# An antibody against a helical face of an ArsR family regulator

A tryptophan stood out on the target's surface, near one end of a helix otherwise rich in charged and polar side chains. That helix and a stretch near the N-terminus formed the site for an antibody Fv designed against an ArsR family transcriptional regulator from Bacteroidota. All structures and changes in binding described here came from computation, with nothing measured.

Target sequence: MTYTKKERFSKRYQYISTLSRALSHPARLAILDYLAQQNQCVSGDITDKIPLSRPTVSQHLQELRKAGLIKGSISGKHVYYCVNAENIKQMEQELHNFLWGLAARAVPCEIGEH

Starting design: VH: QVQLQESGAEVMKPGASVKISCKATGYTFTDYDMEWMKQRPGGGLEYIGEIWPKVGSTYYNEKFKGKATFTADTSSNTAYMQLSSLTSEDSAVYYCARIYGPEMYWGQGTTLTVSS VL: DIELTQSPATLSVTPGDSVSLSCRASQSVEYLLHWYQQKSHEPPRLLIKYASVLDSGIPSRFSGSGSGTDFTLSINSVETEDFGMYFCGQKIFNLRTFGGGTKLEIK

Predicted starting complex, target first:
Amino acid sequence: MTYTKKERFSKRYQYISTLSRALSHPARLAILDYLAQQNQCVSGDITDKIPLSRPTVSQHLQELRKAGLIKGSISGKHVYYCVNAENIKQMEQELHNFLWGLAARAVPCEIGEH
Amino acid sequence: QVQLQESGAEVMKPGASVKISCKATGYTFTDYDMEWMKQRPGGGLEYIGEIWPKVGSTYYNEKFKGKATFTADTSSNTAYMQLSSLTSEDSAVYYCARIYGPEMYWGQGTTLTVSS
Amino acid sequence: DIELTQSPATLSVTPGDSVSLSCRASQSVEYLLHWYQQKSHEPPRLLIKYASVLDSGIPSRFSGSGSGTDFTLSINSVETEDFGMYFCGQKIFNLRTFGGGTKLEIK
């Protein structure tokens, strides 16, 4: 097993890093968009909406759930997922502050290339 | 232009309840949290909590749990804060605010006076 | 909970003086500290965002510095319109907190 060095950094950087990793795959973005369009939690197989195999979709759903971007049923014979809107709202606020803070504090770069 | 218009000043007796309104114009009401702040005379600002009008979810500073209750009416673009069981310590100016990152829009403030 | 402690509570100065206001956080807020000005009977106004960045329209006599837990607001050559209350504030995750304020008043 491997000891991660992420614990040396602030909780906020660890939070943003986890979010960024969850969003780093186009399939996961497509799954999130599909789930957000539904008016209730989606149940069953979504492979007719997402062009990936069932094992691959299942892996992406688990990654999204671990990151807190979706929440799902833990019922033994029923599995369903929906977007965790409150967590996404908070994640968006933290990511905005990070990126906007970078842009606001950035100074002009003096790389004179022509 | 973003504008937040609060309801007028209130004078209340101890033990009563009051409901302060904050009408939002100039932006999509459901896209942003509405925050509430308290400021006693000569004192600093205290964050009471917030509501996200889209889903009605709330967050309360622990100091104000049981004291403040937030609601929002998306048909009128109005947020509400109810303060219950008023005491003289509730006498203050109350602000609603839309704050996103460093960007801020504040209501004009509602003065609440609780006197016996 | 992140407490913000401002000092001094009051600064009495003559127009033209230069001043520094302090804000200390109980734990690191990185660069996510903002400075606000409040005049009588008005809501707060943003002066400095992200510790050191002047908000649009704020005079260059204002500046901010610091990171982590120790922050400073400086006013070079105070003008008469600068008198009032100054607050530092932050919001990491869900809890917004403000410092107790520094009153800048005419000597």

H: and L: mark the binder's heavy and light chains, numbered sequentially along each; residues without a prefix belong to the target. Each variant was compared with the parent, the best design up to that point.

## The aromatic contacts and their neighbours

The first variant paired L:p.Tyr31Lys with L:p.Phe93Leu and was predicted to be very harmful. In the parent, L:Tyr31 of CDR-L1 lay against Arg105, while L:Phe93 of CDR-L3 nestled among Arg12, Tyr15 and Glu94. The variant could not be docked reliably. Losing both rings and putting a positive charge near an arginine were plausible causes.

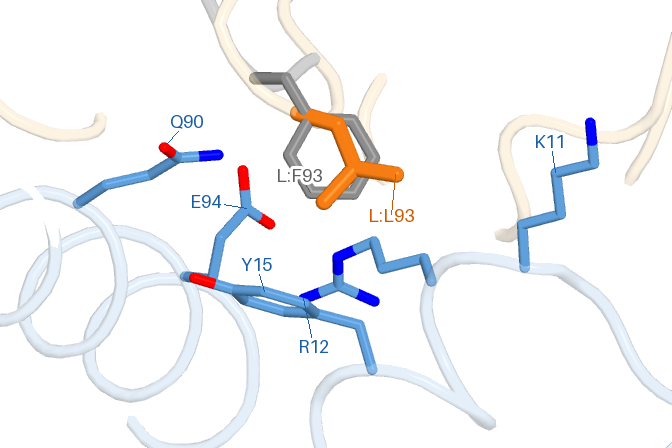
L:p.Phe93Leu near Arg12, Tyr15 and Glu94, with the old side chain gray, the new one orange and target residues blue. Dashes in these pictures mark polar contacts in a single prediction; only those that persist from model to model count as bonds in the text.

Together, H:p.Trp52Tyr, H:p.Gly101Tyr and L:p.Asn94Lys were predicted to be harmless, though no improvement. The smaller ring at H:52 in CDR-H2 kept Lys89 but let go of Ala85. H:Tyr101 gained a backbone hydrogen bond to His96, and L:Lys94 leaned on Gln90, which the asparagine had only grazed. Gains and losses may have cancelled, and the parent stayed.

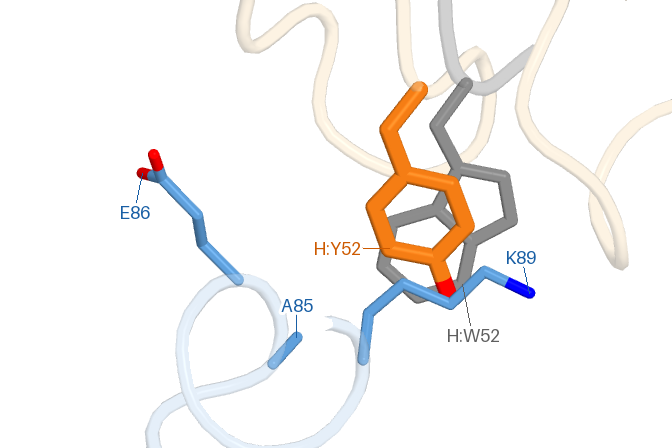
H:p.Trp52Tyr beside Ala85, Glu86 and Lys89.

Combining H:p.Tyr100Asp with L:p.Tyr31Gly was predicted to be severely harmful, leaving no trustworthy model of the complex. H:Tyr100 of CDR-H3 had hydrogen-bonded to Glu92 and rested against it and His96. Aspartate would offer less surface and might repel the glutamate, while glycine left no side chain for Arg105.

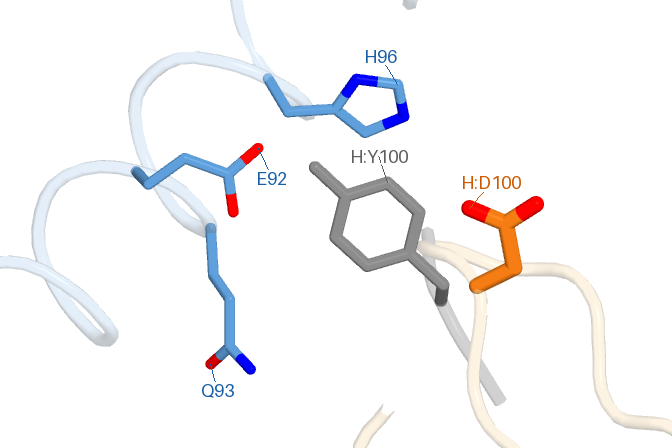
H:p.Tyr100Asp, overlaid on the parent's pose, with Glu92, Gln93 and His96.

## The loops around His96 and Asn97

The trio H:p.Gly101Asn, H:p.Glu103Asp and L:p.Leu32Gln was predicted to be helpful. Where glycine had hardly reached the helix, H:Asn101 hydrogen-bonded to Asn97 and, through the backbone, to His96. L:Gln32 kept the leucine's contact with Arg12 and added a hydrogen bond to Asn97's backbone. Position H:103 had no lasting contact either way. Amides can both donate and accept hydrogen bonds, which probably suited this polar patch, though no edit could be credited alone. All three were carried into the new parent.

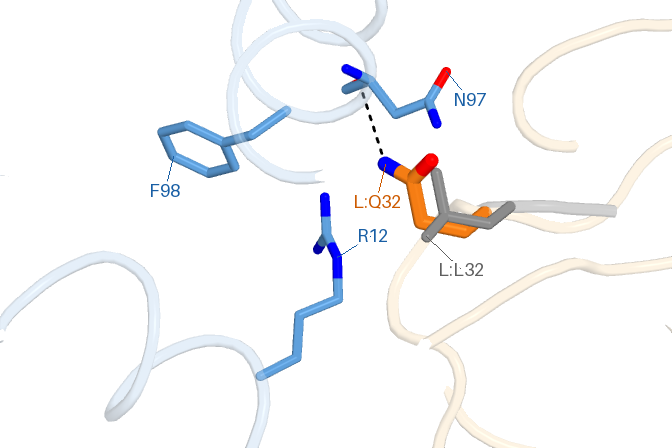
L:p.Leu32Gln near Arg12, Asn97 and Phe98.

A variant carrying H:p.Asp33Phe, H:p.Tyr100Trp and H:p.Asn101Arg was predicted to be highly harmful. H:Asp33 of CDR-H1 had formed a salt bridge with Lys89 and a hydrogen bond with Gln93, and the other two residues had held Glu92, His96 and Asn97. With all three enlarged, no dependable pose emerged, perhaps through crowding or lost polar bonds.

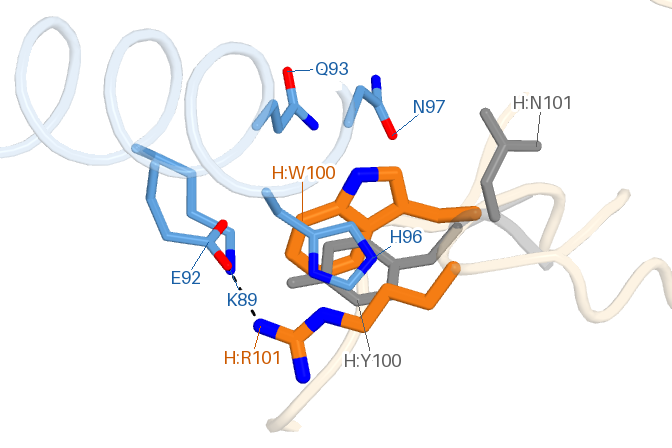
H:p.Asn101Arg and H:p.Tyr100Trp along Glu92, Gln93, His96 and Asn97.

For H:p.Tyr100Thr, L:p.Ile92Ser and L:p.Phe93Ile, the prediction was very harmful, again without a convincing complex. Threonine retained a hydroxyl but probably lacked the tyrosine's reach toward Glu92. The light-chain edits shrank the side chains that had covered Arg12 and, for L:Phe93, also Lys11, Tyr15 and Glu94.

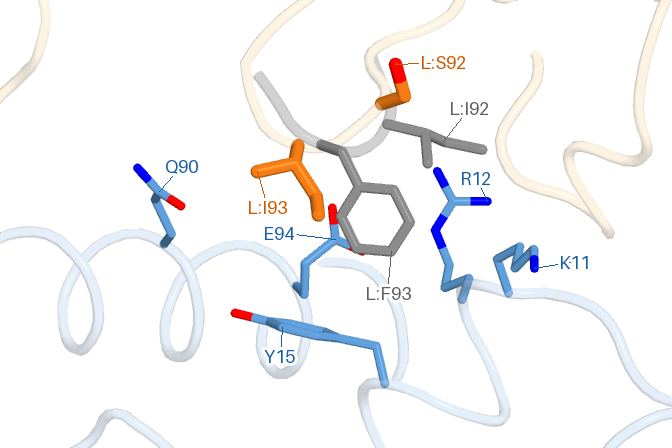
L:p.Phe93Ile and L:p.Ile92Ser near Lys11, Arg12, Tyr15 and Glu94.

The set H:p.Asn101Gln, L:p.Leu32Gln's replacement L:p.Gln32Lys, and L:p.Phe93Tyr was predicted to be strongly harmful. Lysine brought a positive charge to a position touching Arg12, tyrosine added a hydroxyl to a well-surrounded ring, and glutamine lengthened the amide facing Asn97. Any of these might have mattered, but the placement was too uncertain to tell.

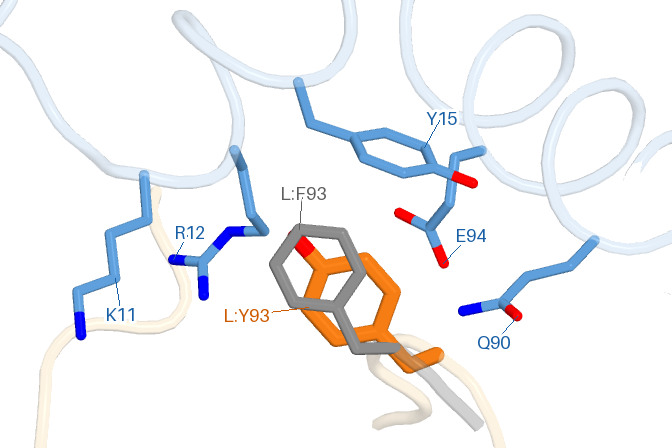
L:p.Phe93Tyr among Lys11, Arg12, Tyr15 and Glu94.

The pair H:p.Pro102Leu and L:p.Phe93Met was predicted to be harmful. Leucine gave up the proline's contact with Trp100, and methionine kept Tyr15 and Glu94 but lost Lys11 and Arg12. H:Asn101 also lost its bond to Asn97. The two rings may have supplied a shape and stiffness that the flexible replacements lacked.

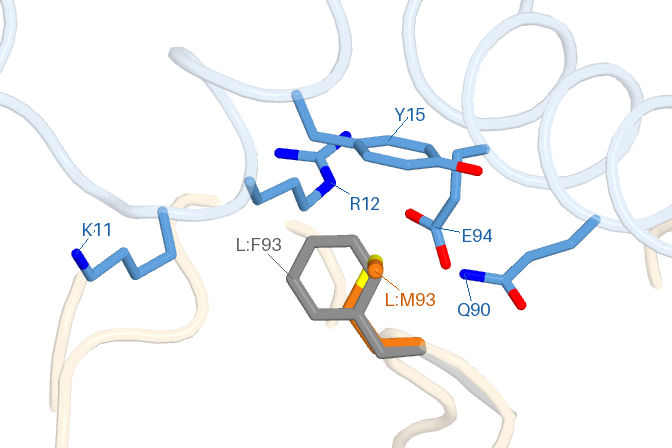
L:p.Phe93Met with Lys11, Arg12, Tyr15 and Glu94.

Making H:p.Tyr32Phe alongside H:p.Asn101Lys was predicted to be very harmful. H:Tyr32 had only brushed Lys89, and phenylalanine made no consistent contact. H:Lys101 lay against His96 and Asn97 without the earlier hydrogen bonds. A poorly paired charge there was one possible cause; an indirect role for the tyrosine's hydroxyl was another.

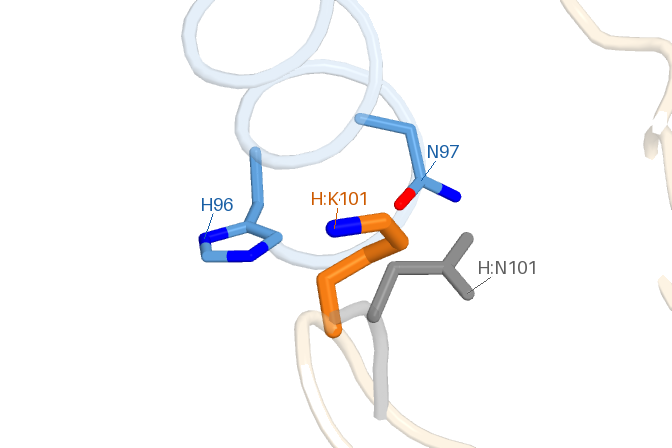
H:p.Asn101Lys beside His96 and Asn97.

## Along the helix, from Arg105 to Glu86

The edits L:p.Tyr31Trp, L:p.Ile92Met and L:p.Asn94Glu were jointly predicted to be harmful. Tryptophan extended the contact with Arg105 to Phe98 and Gly101, and methionine still touched Arg12. However, glutamate lost the asparagine's hydrogen bond to Gln90, L:Gln32 parted from Asn97, and L:Phe93 from Arg12. The wider footprint of one ring apparently did not offset the changes around it.

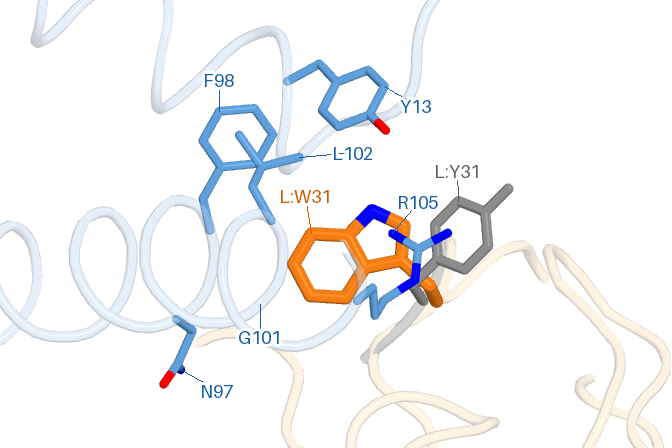
L:p.Tyr31Trp near Phe98, Gly101 and Arg105.

On its own, H:p.Asp33Tyr was predicted to be helpful. It traded the salt bridge to Lys89 and the hydrogen bond to Gln93 for packing against both. Exposed salt bridges compete with water, so covering these long side chains with a ring may have been worth more. Elsewhere, H:Asn101 reached Trp100, and L:Tyr50 took over from L:Gln32 in bonding to Asn97's backbone. The earlier phenylalanine at H:33 had come with other edits, leaving the hydroxyl's importance unresolved. This variant became the parent.

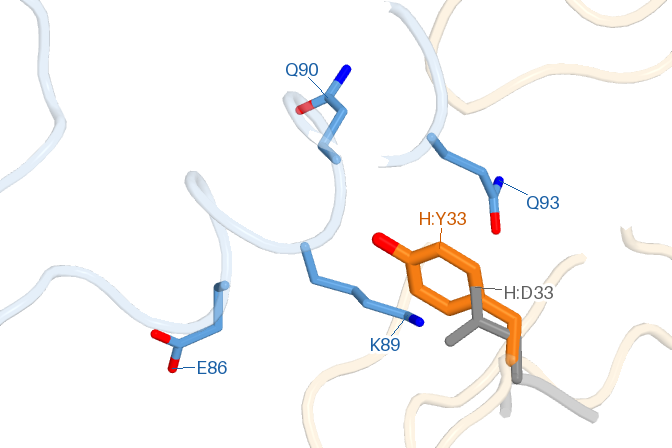
H:p.Asp33Tyr beside Lys89 and Gln93.

The single edit L:p.Asn94Ser was predicted to be harmless. The shorter serine scarcely reached Gln90 and lost the hydrogen bond, suggesting that this bond contributed little. With nothing gained, the parent kept its asparagine.

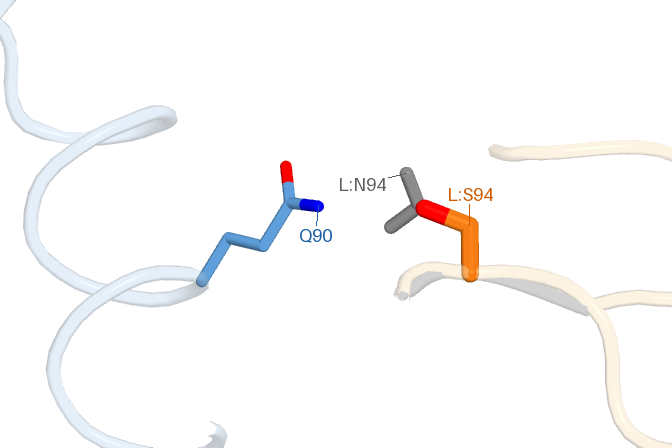
L:p.Asn94Ser next to Gln90.

A variant with H:p.Val55Tyr, L:p.Phe93Leu and L:p.Asn94Tyr was predicted to be severely harmful. The contact at H:55 moved from Glu86 to Ala85. L:Leu93 lost Arg12 and picked up Gln90, while L:Tyr94 hydrogen-bonded to Asn87. Meanwhile H:Tyr33 left Gln93, and H:Asn101 lost its bonds to His96 and Asn97. The new contacts seemed to come at the cost of the central fit.

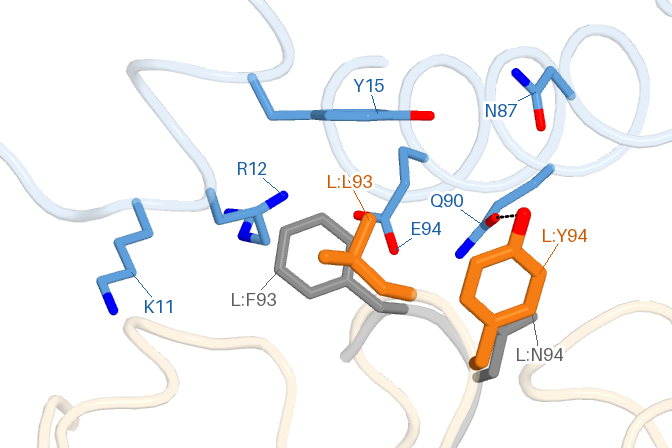
L:p.Phe93Leu and L:p.Asn94Tyr with Arg12, Tyr15, Asn87, Gln90 and Glu94.

Tested alone, H:p.Asn101Met was predicted to be harmless but was not adopted. The backbone hydrogen bond to His96 survived, the contacts with Asn97 and Trp100 went, and H:Tyr100 gained a hydrogen bond to His96. The amide thus looked dispensable, and length alone seemed unlikely to explain the earlier lysine, arginine and glutamine results.

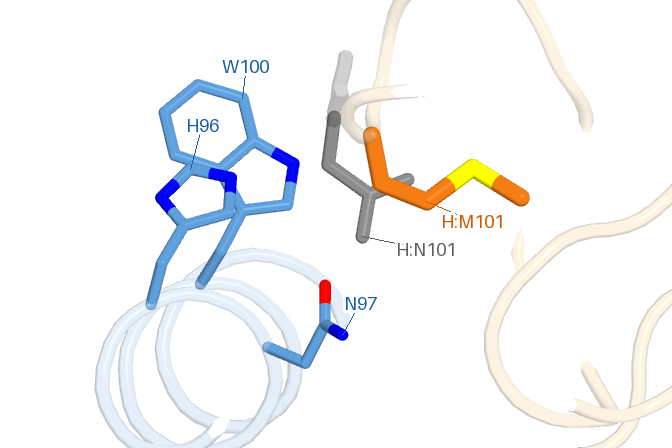
H:p.Asn101Met near His96, Asn97 and Trp100.

## The heavy-chain rim near Lys89

The pairing of H:p.Asp31His with H:p.Met104Glu was predicted to be helpful. Histidine kept the same backbone hydrogen bond to Lys89, neither residue at H:104 held the target, and L:Ile92 slipped off Arg12. The contacts did not explain the gain. Both edits passed into the parent.

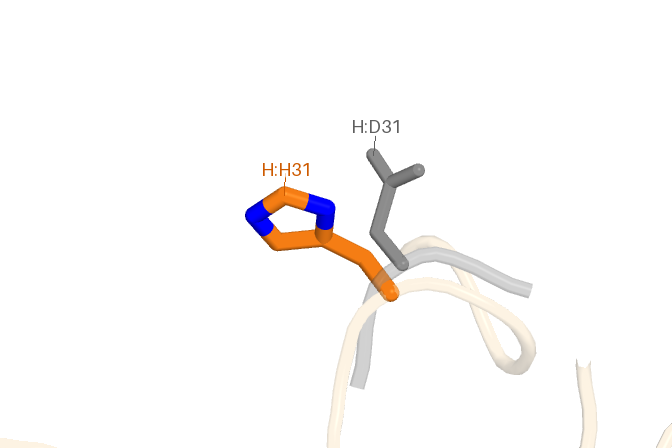
A close-up of H:p.Asp31His, with no target residue near enough to be drawn.

Introducing H:p.Tyr32Lys with H:p.Val55Asp was predicted to be very harmful. Valine had skimmed Ala85 and Glu86, whereas aspartate formed a salt bridge with Lys89; the lysine at H:32 found no stable partner. H:His31 lost its bond to Lys89, H:Trp52 left Ala85, and H:Ser57 swapped Glu86 for Lys89. The salt bridge may have drawn Lys89 out of a better arrangement, or H:Tyr32 may have been supporting its loop.

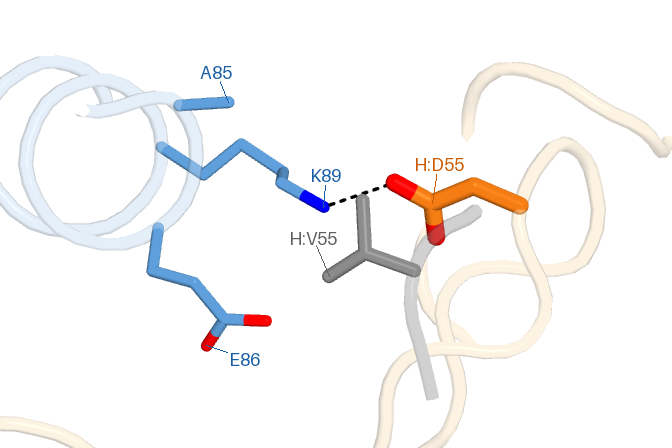
H:p.Val55Asp with Ala85, Glu86 and Lys89.

## What the target wants from a binder

The best design carried H:p.Asp31His, H:p.Asp33Tyr, H:p.Gly101Asn, H:p.Glu103Asp, H:p.Met104Glu and L:p.Leu32Gln. It had a confidently modelled interface and was predicted to be a large improvement on the start.

Final design: VH: QVQLQESGAEVMKPGASVKISCKATGYTFTHYYMEWMKQRPGGGLEYIGEIWPKVGSTYYNEKFKGKATFTADTSSNTAYMQLSSLTSEDSAVYYCARIYNPDEYWGQGTTLTVSS VL: DIELTQSPATLSVTPGDSVSLSCRASQSVEYQLHWYQQKSHEPPRLLIKYASVLDSGIPSRFSGSGSGTDFTLSINSVETEDFGMYFCGQKIFNLRTFGGGTKLEIK

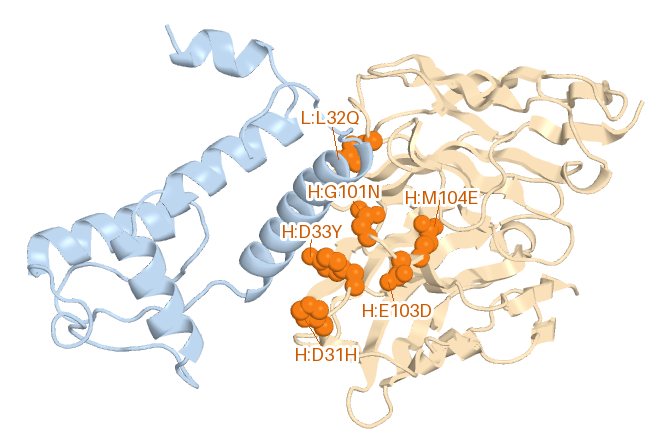
The final complex, with the target pale blue, the binder pale orange and side chains that differ from the start as orange spheres.

The predictions favored aromatic rings laid against this target's long polar side chains: H:Tyr33 on Lys89 and Gln93, H:Tyr100 on Glu92 and His96, L:Tyr31 on Arg105, and L:Phe93 among Lys11, Tyr15 and Glu94. Only the tyrosine at H:33 was tested in isolation, but every variant replacing one of the other three fared worse. H:Pro102 and L:Tyr50 covered Trp100, and L:Glu30 paired with Arg12, although the latter two were never varied.

Near Asn97, the predictions favored uncharged residues: asparagine or methionine at H:101, and glutamine at L:32 beside Arg12. L:94 tolerated serine as well as asparagine. Changes to avoid, on the evidence of combined edits, were positive charges at H:101, L:31 or L:32, replacement of H:Tyr32, and new contacts at the rim that disturbed existing ones. Even beside Lys89, a ring was predicted to serve better than a salt bridge.